The target is an acetyltransferase (GNAT) family protein from Seinonella peptonophila.

Target sequence: MRLRSVQEHPEAFIPTIEELDDQKYMEMTVRIKPTDLSWFLGAFENGELVGAMSWKREEPAKLQHKSHIYGVYVVPEARRKGIGRALLEHLISRVKKVAGVEQILLTVANSNPAKSLYLQCGFISYGYEKKSLKIGEAYVDGVLMVLFLKD

Starting minibinder sequence: SRRAAERLVEQLKRIFEEVSPHEIGFFENAAEFLEELLEGEPDFRELRRILREFRRELRAAREARGGGFDVEEVREILEELIRKIDEFLERLRQ

Modelled complex:
Amino acid sequence: MRLRSVQEHPEAFIPTIEELDDQKYMEMTVRIKPTDLSWFLGAFENGELVGAMSWKREEPAKLQHKSHIYGVYVVPEARRKGIGRALLEHLISRVKKVAGVEQILLTVANSNPAKSLYLQCGFISYGYEKKSLKIGEAYVDGVLMVLFLKD
Amino acid sequence: SRRAAERLVEQLKRIFEEVSPHEIGFFENAAEFLEELLEGEPDFRELRRILREFRRELRAAREARGGGFDVEEVREILEELIRKIDEFLERLRQ
């Protein structure tokens, strides 16, 4: 399997449907606009979306040094191929080029194995949220994590 | 092509079914991505409208609670979106 990223352009960077139909390569699709505060990253293998990650910058002017990762998902049949790490590393590399953004925040379930991936990429824990999620009658605790992009 | 767009919609629907409802920012971004990707696909005009309504509902749910949100409300919004996608795909295939 070969991972590729599409070279981004400031105005808009969304592949056509025909480009997604190429089944010979895995490609990452990143949407970036000069006025957008959010991105969706997709990982494609043989034209199929197999993983995704979302990034969103805080909208209020006084908070725009902060941003968030929402969701890291890789379909079961594509797991253990490094797709989640590739998405995360690509996202971090891109966010470092955004002027004024100083941190990336996320919340991850305490039991989620992605927690170790975030730690390996330089995220640190700054909090623990008991009963962060209620799923049916069960609760899942959350770990609050941050990556500081500057010294 | 129409076939490639249909495949993408199916794959994103699968992801919407499996990602936790608490990831509201993910769903907002994913729906926006899909809506824009489908802009050149006339057979998908109705789905683009459904996605815009979904994004509007998510934004309203978050704003009504001052930036927080009720996970069950988001789950219900997601379930309705998935139902509408299924119905749209059935009509598209007739």
């Amino acid at each position: 399997m070969r991972l590729r990223s599409v070279q981004e352009h400031p105005e808009a960077f969304i592949p056509t449907i025909e480009e997604l139909d190429d089944q010979k390569y895995m490609e990452m699709t990143v949407r970036i606009k000069p006025t957008d505060l959010s991105w969706f990253l997709g990982a494609f293998e043989n034209g199929e979306l197999v993983g995704a990650m979302s990034w969103k910058r805080e909208e209020p002017a006084k908070l725009q040094h902060k941003s968030h990762i929402y969701g890291v998902y890789v379909v079961p049949e594509a797991r253990r191929k490094g797709i989640g790490r590739a998405l995360l590393e690509h996202l971090i590399s891109r966010v470092k080029k955004v002027a004024g953004v100083e941190q990336i925040l996320l919340t991850v379930a305490n039991s989620n194995p992605a927690k170790s991936l975030y730690l390996q990429c330089g995220f640190i824990s700054y909090g623990y949220e008991k009963k962060s999620l209620k799923i049916g009658e069960a609760y899942v605790d959350g770990v609050l994590m941050v990556l500081f992009l500057k010294d | 092509s129409r076939r490639a767009a249909e495949r993408l919609v199916e794959q994103l629907k699968r992801i919407f079914e499996e990602v936790s409802p608490h990831e509201i920012g993910f769903f907002e971004n994913a729906a926006e991505f899909l809506e824009e990707l489908l802009e050149g696909e006339p057979d998908f005009r109705e789905l683009r409208r459904i996605l815009r309504e979904f994004r509007r509902e998510l934004r309203a749910a978050r704003e009504a609670r001052g930036g927080g949100f009720d996970v069950e409300e988001v789950r219900e919004i997601l379930e309705e979106l998935i139902r509408k996608i299924d119905e749209f795909l059935e009509r598209l295939r007739q």

The structures and binding effects described here may be plausible, but all are computed and none is measured.

Relative to the starting design, E32Q+L37H+E41D is predicted to make an equivalent binder of the target. In the binder's second helix, E32 forms a salt bridge with target R31, whereas the uncharged Q32 only grazes target R31 and S38. Binder positions 37 and 41 have no lasting contact before or after. The salt bridge appears dispensable, and the starting design stays.

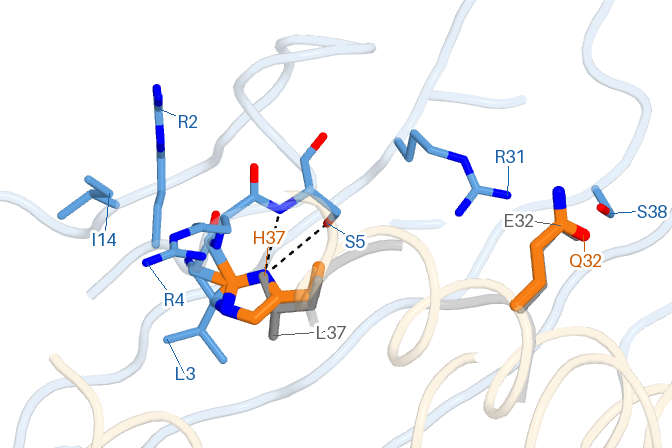
L37H and E32Q near target R31, S38 and I14, with old side chains in gray, new ones in orange and target residues in blue. The close-ups each come from a single predicted structure, whose polar contacts are dashed; the discussion ignores those that don't recur across predictions.

I15A+H22N, when placed in the starting design, is predicted to shift binding favorably. In the first helix, I15 rests against target L49 and Y73, while the smaller A15 touches only Y73. Binder loop position 22 lies against target L133 with either side chain. The binder repositions, with its E18 gaining a salt bridge to target R79 and its N29 reaching target F40 and K56. Less bulk at 15 may allow the new seating, though this pair cannot separate the two swaps. Both are carried forward.

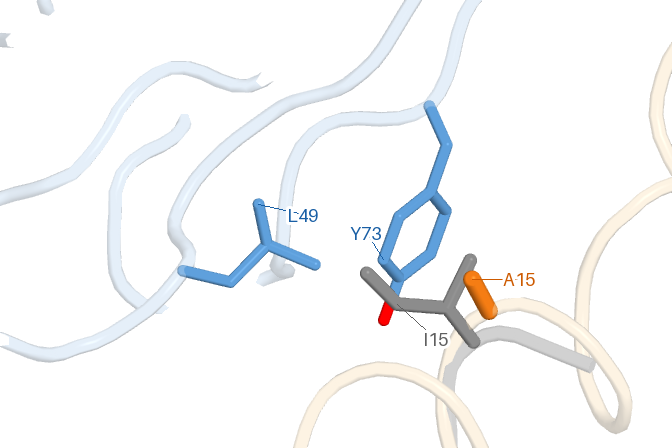
I15A beside target L49 and Y73.

Introduced into the best design so far, L12M+E18Y+F26I is a large setback for predicted binding. Beforehand, binder L12 sits against target F40 and L49, E18 hydrogen bonds to target Y73 and pairs with R79, and F26 nestles among target F40, A52, S54, Y70 and G71. The variant cannot be placed reliably on the target, so its contacts are unknown. Losing a well-surrounded aromatic ring is a plausible cause, but the other swaps could be responsible too. None is kept.

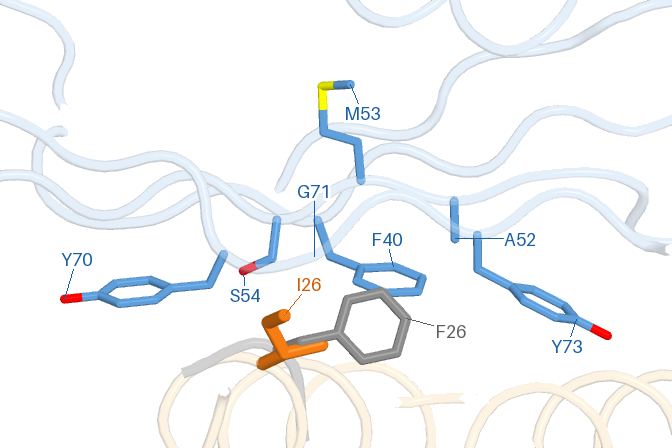
F26I, with the variant laid onto the earlier design's pose, among target F40, A52, S54, Y70 and G71.

Relative to the best design so far, R14N gives a binder expected to be about as good. R14, in the first helix, lies along target V75 and forms a salt bridge with target E77. The short, neutral asparagine loses both and merely brushes target Y73. This charge pair seems to add little, and R14 stays.

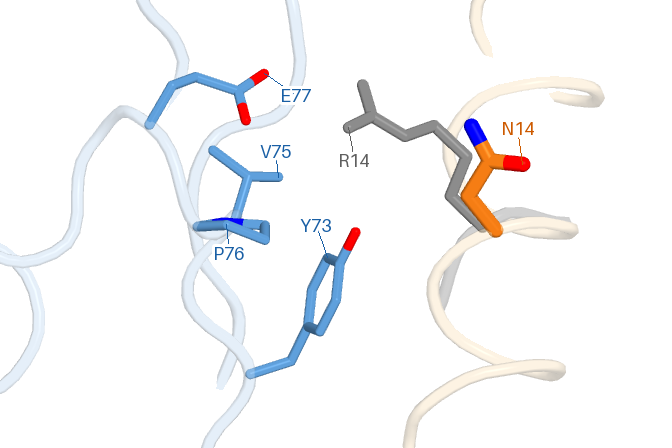
R14N near target Y73, V75 and E77.

Placing Q11S in the best design so far moves predicted binding in a favorable direction. Serine gives up the glutamine's hydrogen bond to target E48, but still touches E48 and L49 and hydrogen bonds to the L49 backbone. The binder shifts, bringing its R7 to target D21, F33 to target F44 and L37 to target P15. Binder L12 leaves target F40, and binder E18 loses its salt bridge. A shorter polar side chain may let the first helix settle better while keeping the backbone bond. S11 is carried forward.

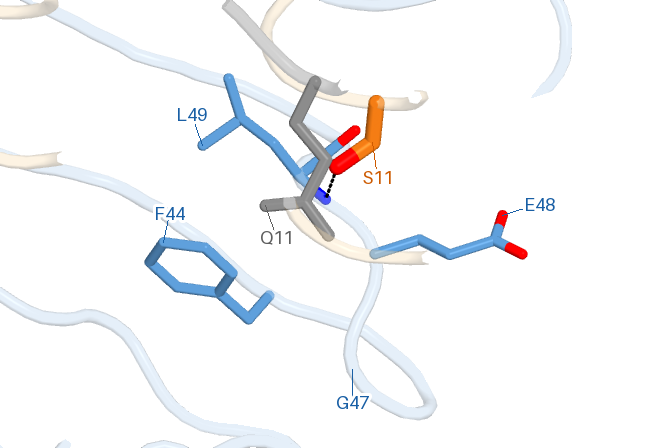
Q11S beside target F44, E48 and L49.

Introduced into this updated binder, N29F is a major setback for computed binding. N29, in the second helix, hydrogen bonds to target S38 and S54 and to the backbone of W39 and W55. Phenylalanine lies against target S38, F40 and Y70 but cannot make those bonds. Binder E18 gains a hydrogen bond to target Y73, while binder S11, R14 and E23 each lose some packing. In this setting, the ring apparently fails to compensate for the polar network. N29 stays.

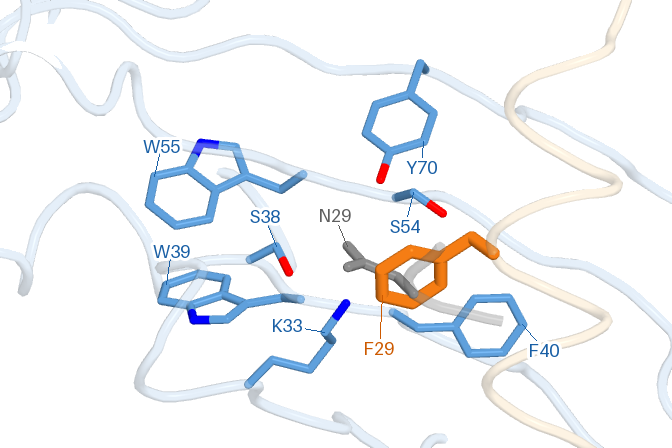
N29F among target S38, W39, F40, S54, W55 and Y70.

Compared with the best design so far, L12F is predicted to make a better binder of the target. Leucine at this first-helix position touches only target L49, while phenylalanine also reaches target F44. The larger ring probably covers this hydrophobic patch more fully. Elsewhere, binder N29 gains a hydrogen bond to target Y70, binder F26 draws away from target A52 and S54, and binder L37 leaves target P15. F12 is carried forward.

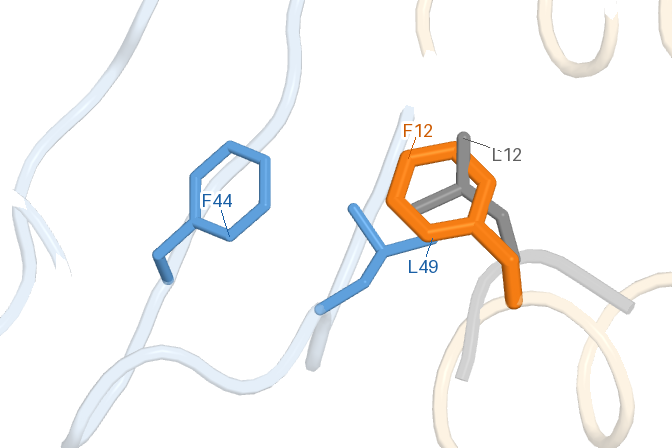
L12F against target F44 and L49.

E36D, when placed in the best design so far, leaves predicted binding about where it was. Both acids form a salt bridge with target R31 from the binder's second helix. The flexible arginine can presumably accommodate the shorter side chain. E36 stays.

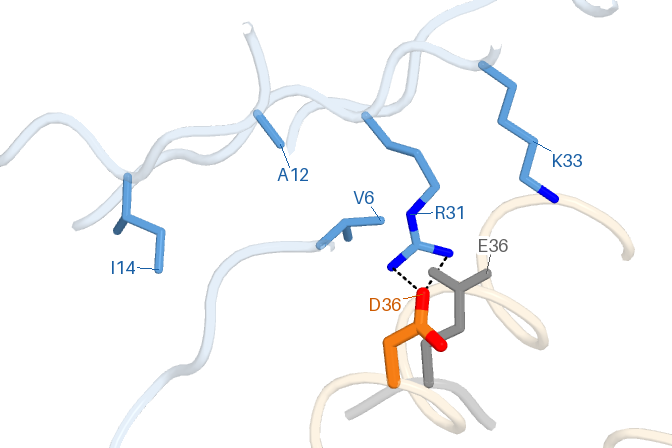
E36D near target R31 and K33.

Introduced into the best design so far, N29M+A30V is a setback for modelled binding. Methionine keeps the asparagine's contact with target F40 but loses its hydrogen bonds to target S54 and Y70. Binder position 30 touches target F40 as either alanine or valine. The lost bonds may matter, or the branched valine may fit poorly in the helix at this close contact. Neither swap is kept.

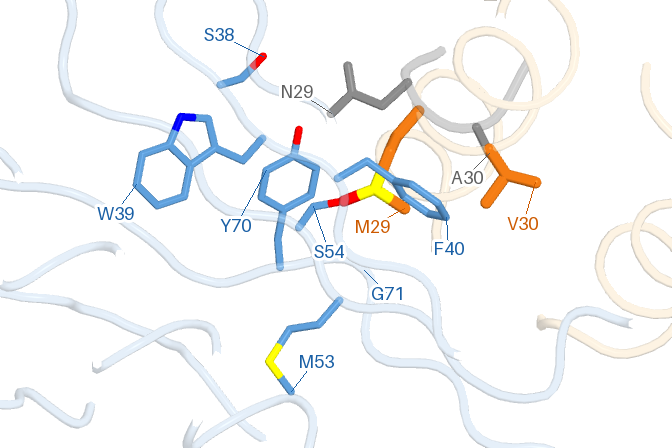
N29M and A30V near target F40, S54 and Y70.

Relative to the best design so far, S11Q+E36D+E80D yields a poorer predicted binder. The restored glutamine still bonds to the backbone of target L49 but no longer nestles against that residue. Binder L8 and F12 lose target F44, and binder R14 loses target V75, although the second helix gains some packing. The acid at 36 switches from target R31 to K33, and binder position 80 stays out of contact. Since E36D alone is neutral and Q11S alone helps, the longer side chain at 11 is the likeliest cause. The swaps are dropped.

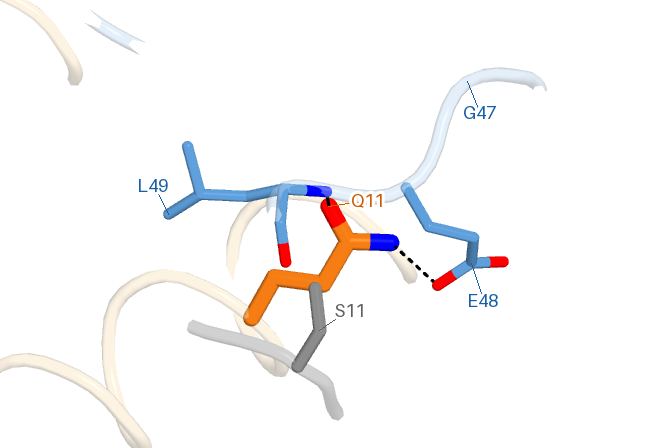
S11Q beside target G47, E48 and L49.

With L38V in the best design so far, binding is expected to stay much the same. Neither side chain at this second-helix position holds a contact with the target, which fits the outcome. Nearby, binder L37 picks up target P15 and binder F33 lets go of target R31. L38 stays.

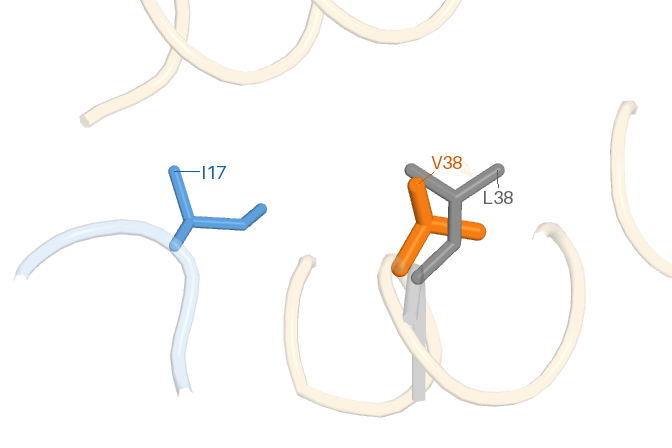
L38V with target I17.

Introduced into the best design so far, G25F+L37E+R75K is a predicted improvement for binding. In the second helix, G25 scarcely reaches target Y70, whereas F25 lies against both Y70 and K56. Binder position 37 trades hydrophobic contact with target F44 for a salt bridge with target R31. In the fourth helix, R75 only skims target I135, and K75 has no lasting contact. As the pose adjusts, binder F26 regains target A52 and binder N29 loses its bond to target Y70. The added ring and the new charge pair are both plausible contributors, but neither is tested alone. All three swaps are carried forward.

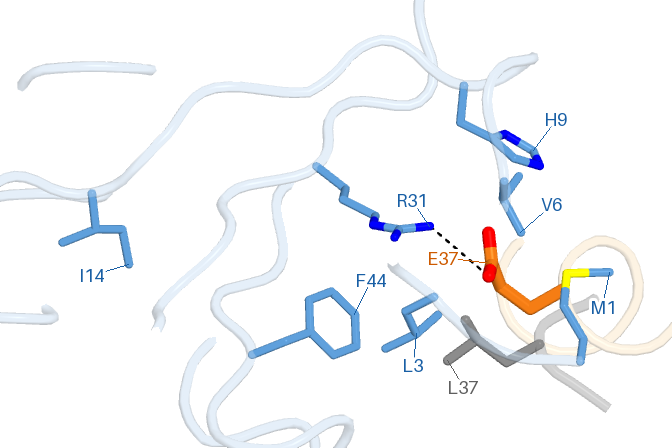
L37E near target R31 and F44.

Against the best design so far, A30N+E36D is predicted to make a much poorer binder. N30 still touches target F40, but puts a larger, polar group against that ring. D36 loses the glutamate's salt bridge to target K33 and only grazes target K33 and R4. The binder moves, and its F26 comes off target F40. Given the earlier tolerance of E36D, crowding by N30 is the more likely explanation, though it is not isolated. Neither swap is kept.

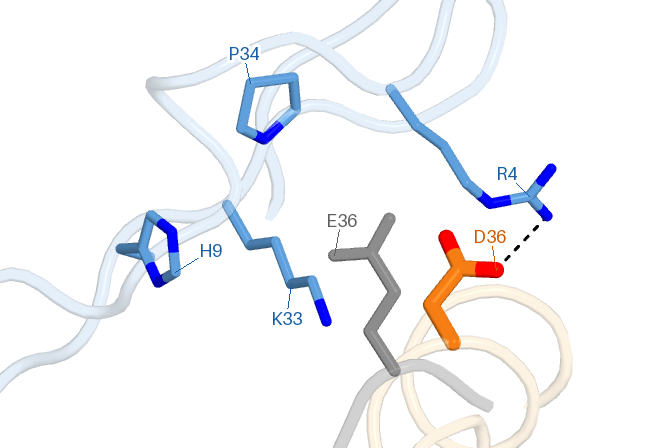
E36D near target R4 and K33.

N29F, when placed in the current best design, leaves computed binding roughly unchanged. The asparagine's hydrogen bonds to target S38, S54 and the W39 backbone disappear, and the ring lies against target S38, F40, S54 and K56. The same swap was very costly before the binder acquired F12, F25, E37 and K75. Packing may now make up for the lost bonds, so the need for asparagine seems to depend on the surrounding interface. N29 stays.

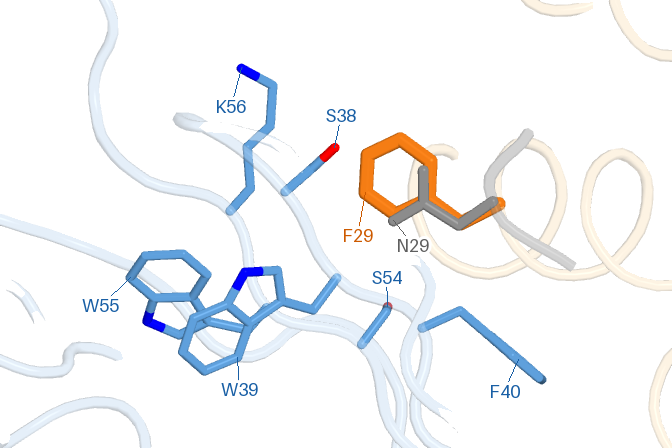
N29F among target S38, W39, F40, S54 and K56.

Introduced into the best design so far, N22H+E36D is a neutral change for predicted binding. Histidine touches target L133 as asparagine does, D36 keeps the salt bridge to target K33, and binder F33 also reaches that lysine. Tolerance of D36 here strengthens the suspicion that A30N causes the loss in A30N+E36D. The swaps are not kept.

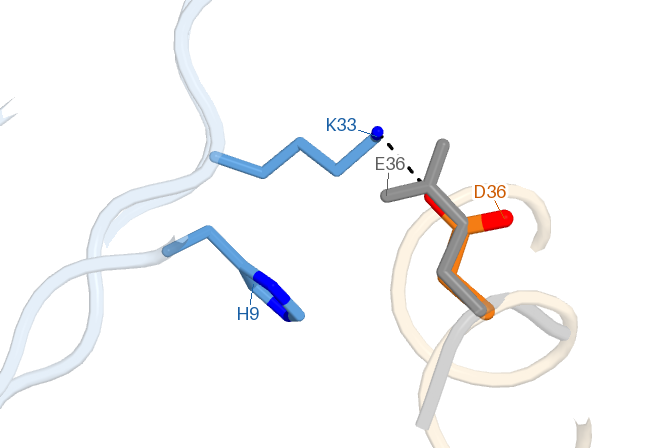
E36D near target H9 and K33.

Relative to the best design so far, N22H+N29F+E79R should make a comparable binder, by prediction. H22 stays on target L133 and adds a hydrogen bond to the backbone of target K134. F29 again exchanges hydrogen bonds for packing, here on target S38, F40 and K56. The charge reversal at binder position 79 lies away from the interface. The gains and losses appear small or offsetting, and nothing is carried forward.

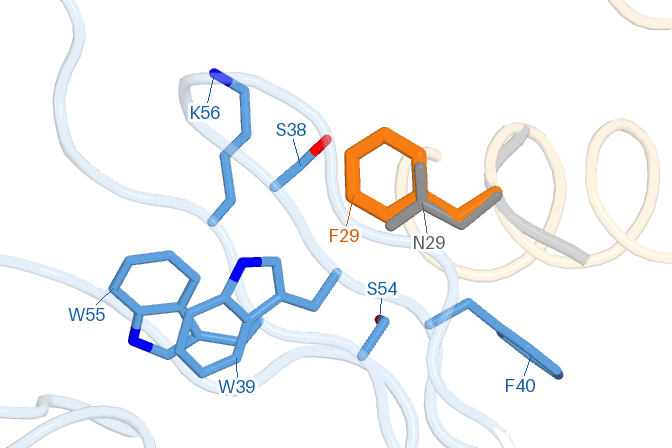
N29F beside target S38, F40, S54 and K56.

N22H alone, placed in the best design so far, leaves expected binding where it was. Either side chain rests on target L133. This indifference suggests that I15A drives the gain from I15A+H22N, although the binder has changed since that comparison. N22 stays.

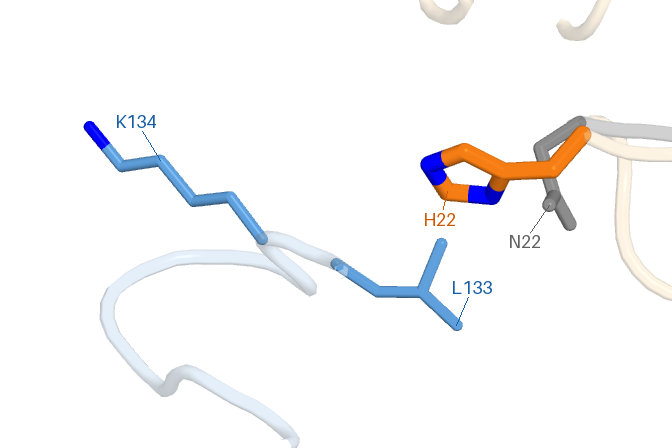
N22H beside target L133 and K134.

The best design overall carries Q11S+L12F+I15A+H22N+G25F+L37E+R75K. It is predicted to bind far better than the starting design, with a confidently modelled interface.

Final sequence: SRRAAERLVESFKRAFEEVSPNEIFFFENAAEFLEEELEGEPDFRELRRILREFRRELRAAREARGGGFDVEEVKEILEELIRKIDEFLERLRQ

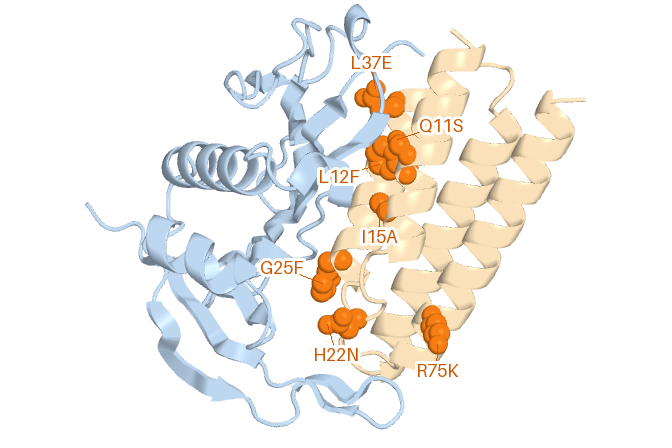
The whole final complex, with the target in pale blue, the binder in pale orange and the side chains that differ from the start as orange spheres.

The predictions favor a binder that covers the target's F40, F44, L49 and Y70 with aromatic side chains and keeps neighboring positions small. On the first helix, the clearest preferences are phenylalanine at 12, against the F44 and L49 patch, and serine at 11, bonded to the target L49 backbone. Alanine at 15, facing target Y73, is probably preferred too.

On the second helix, the favored arrangement has F25 on target K56 and Y70, F26 among target F40, A52, M53 and G71, A30 against target F40, and F33 on target R31, F40 and F44, though these residues are not tested singly. Asparagine is the safest choice at binder position 29, where it hydrogen bonds to the target's strands, and phenylalanine matches it only in the later binder. Acids at binder positions 32, 36 and 37 complement target R31 and K33, but the individual charge pairs at 14 and 32 seem dispensable. Binder position 36 accepts either acid, and 22 accepts asparagine or histidine.

The predictions argue against glutamine at binder position 11 and, less directly, against enlarging A30 or replacing F26 with isoleucine. Swaps at positions that do not touch the target show no sign of helping.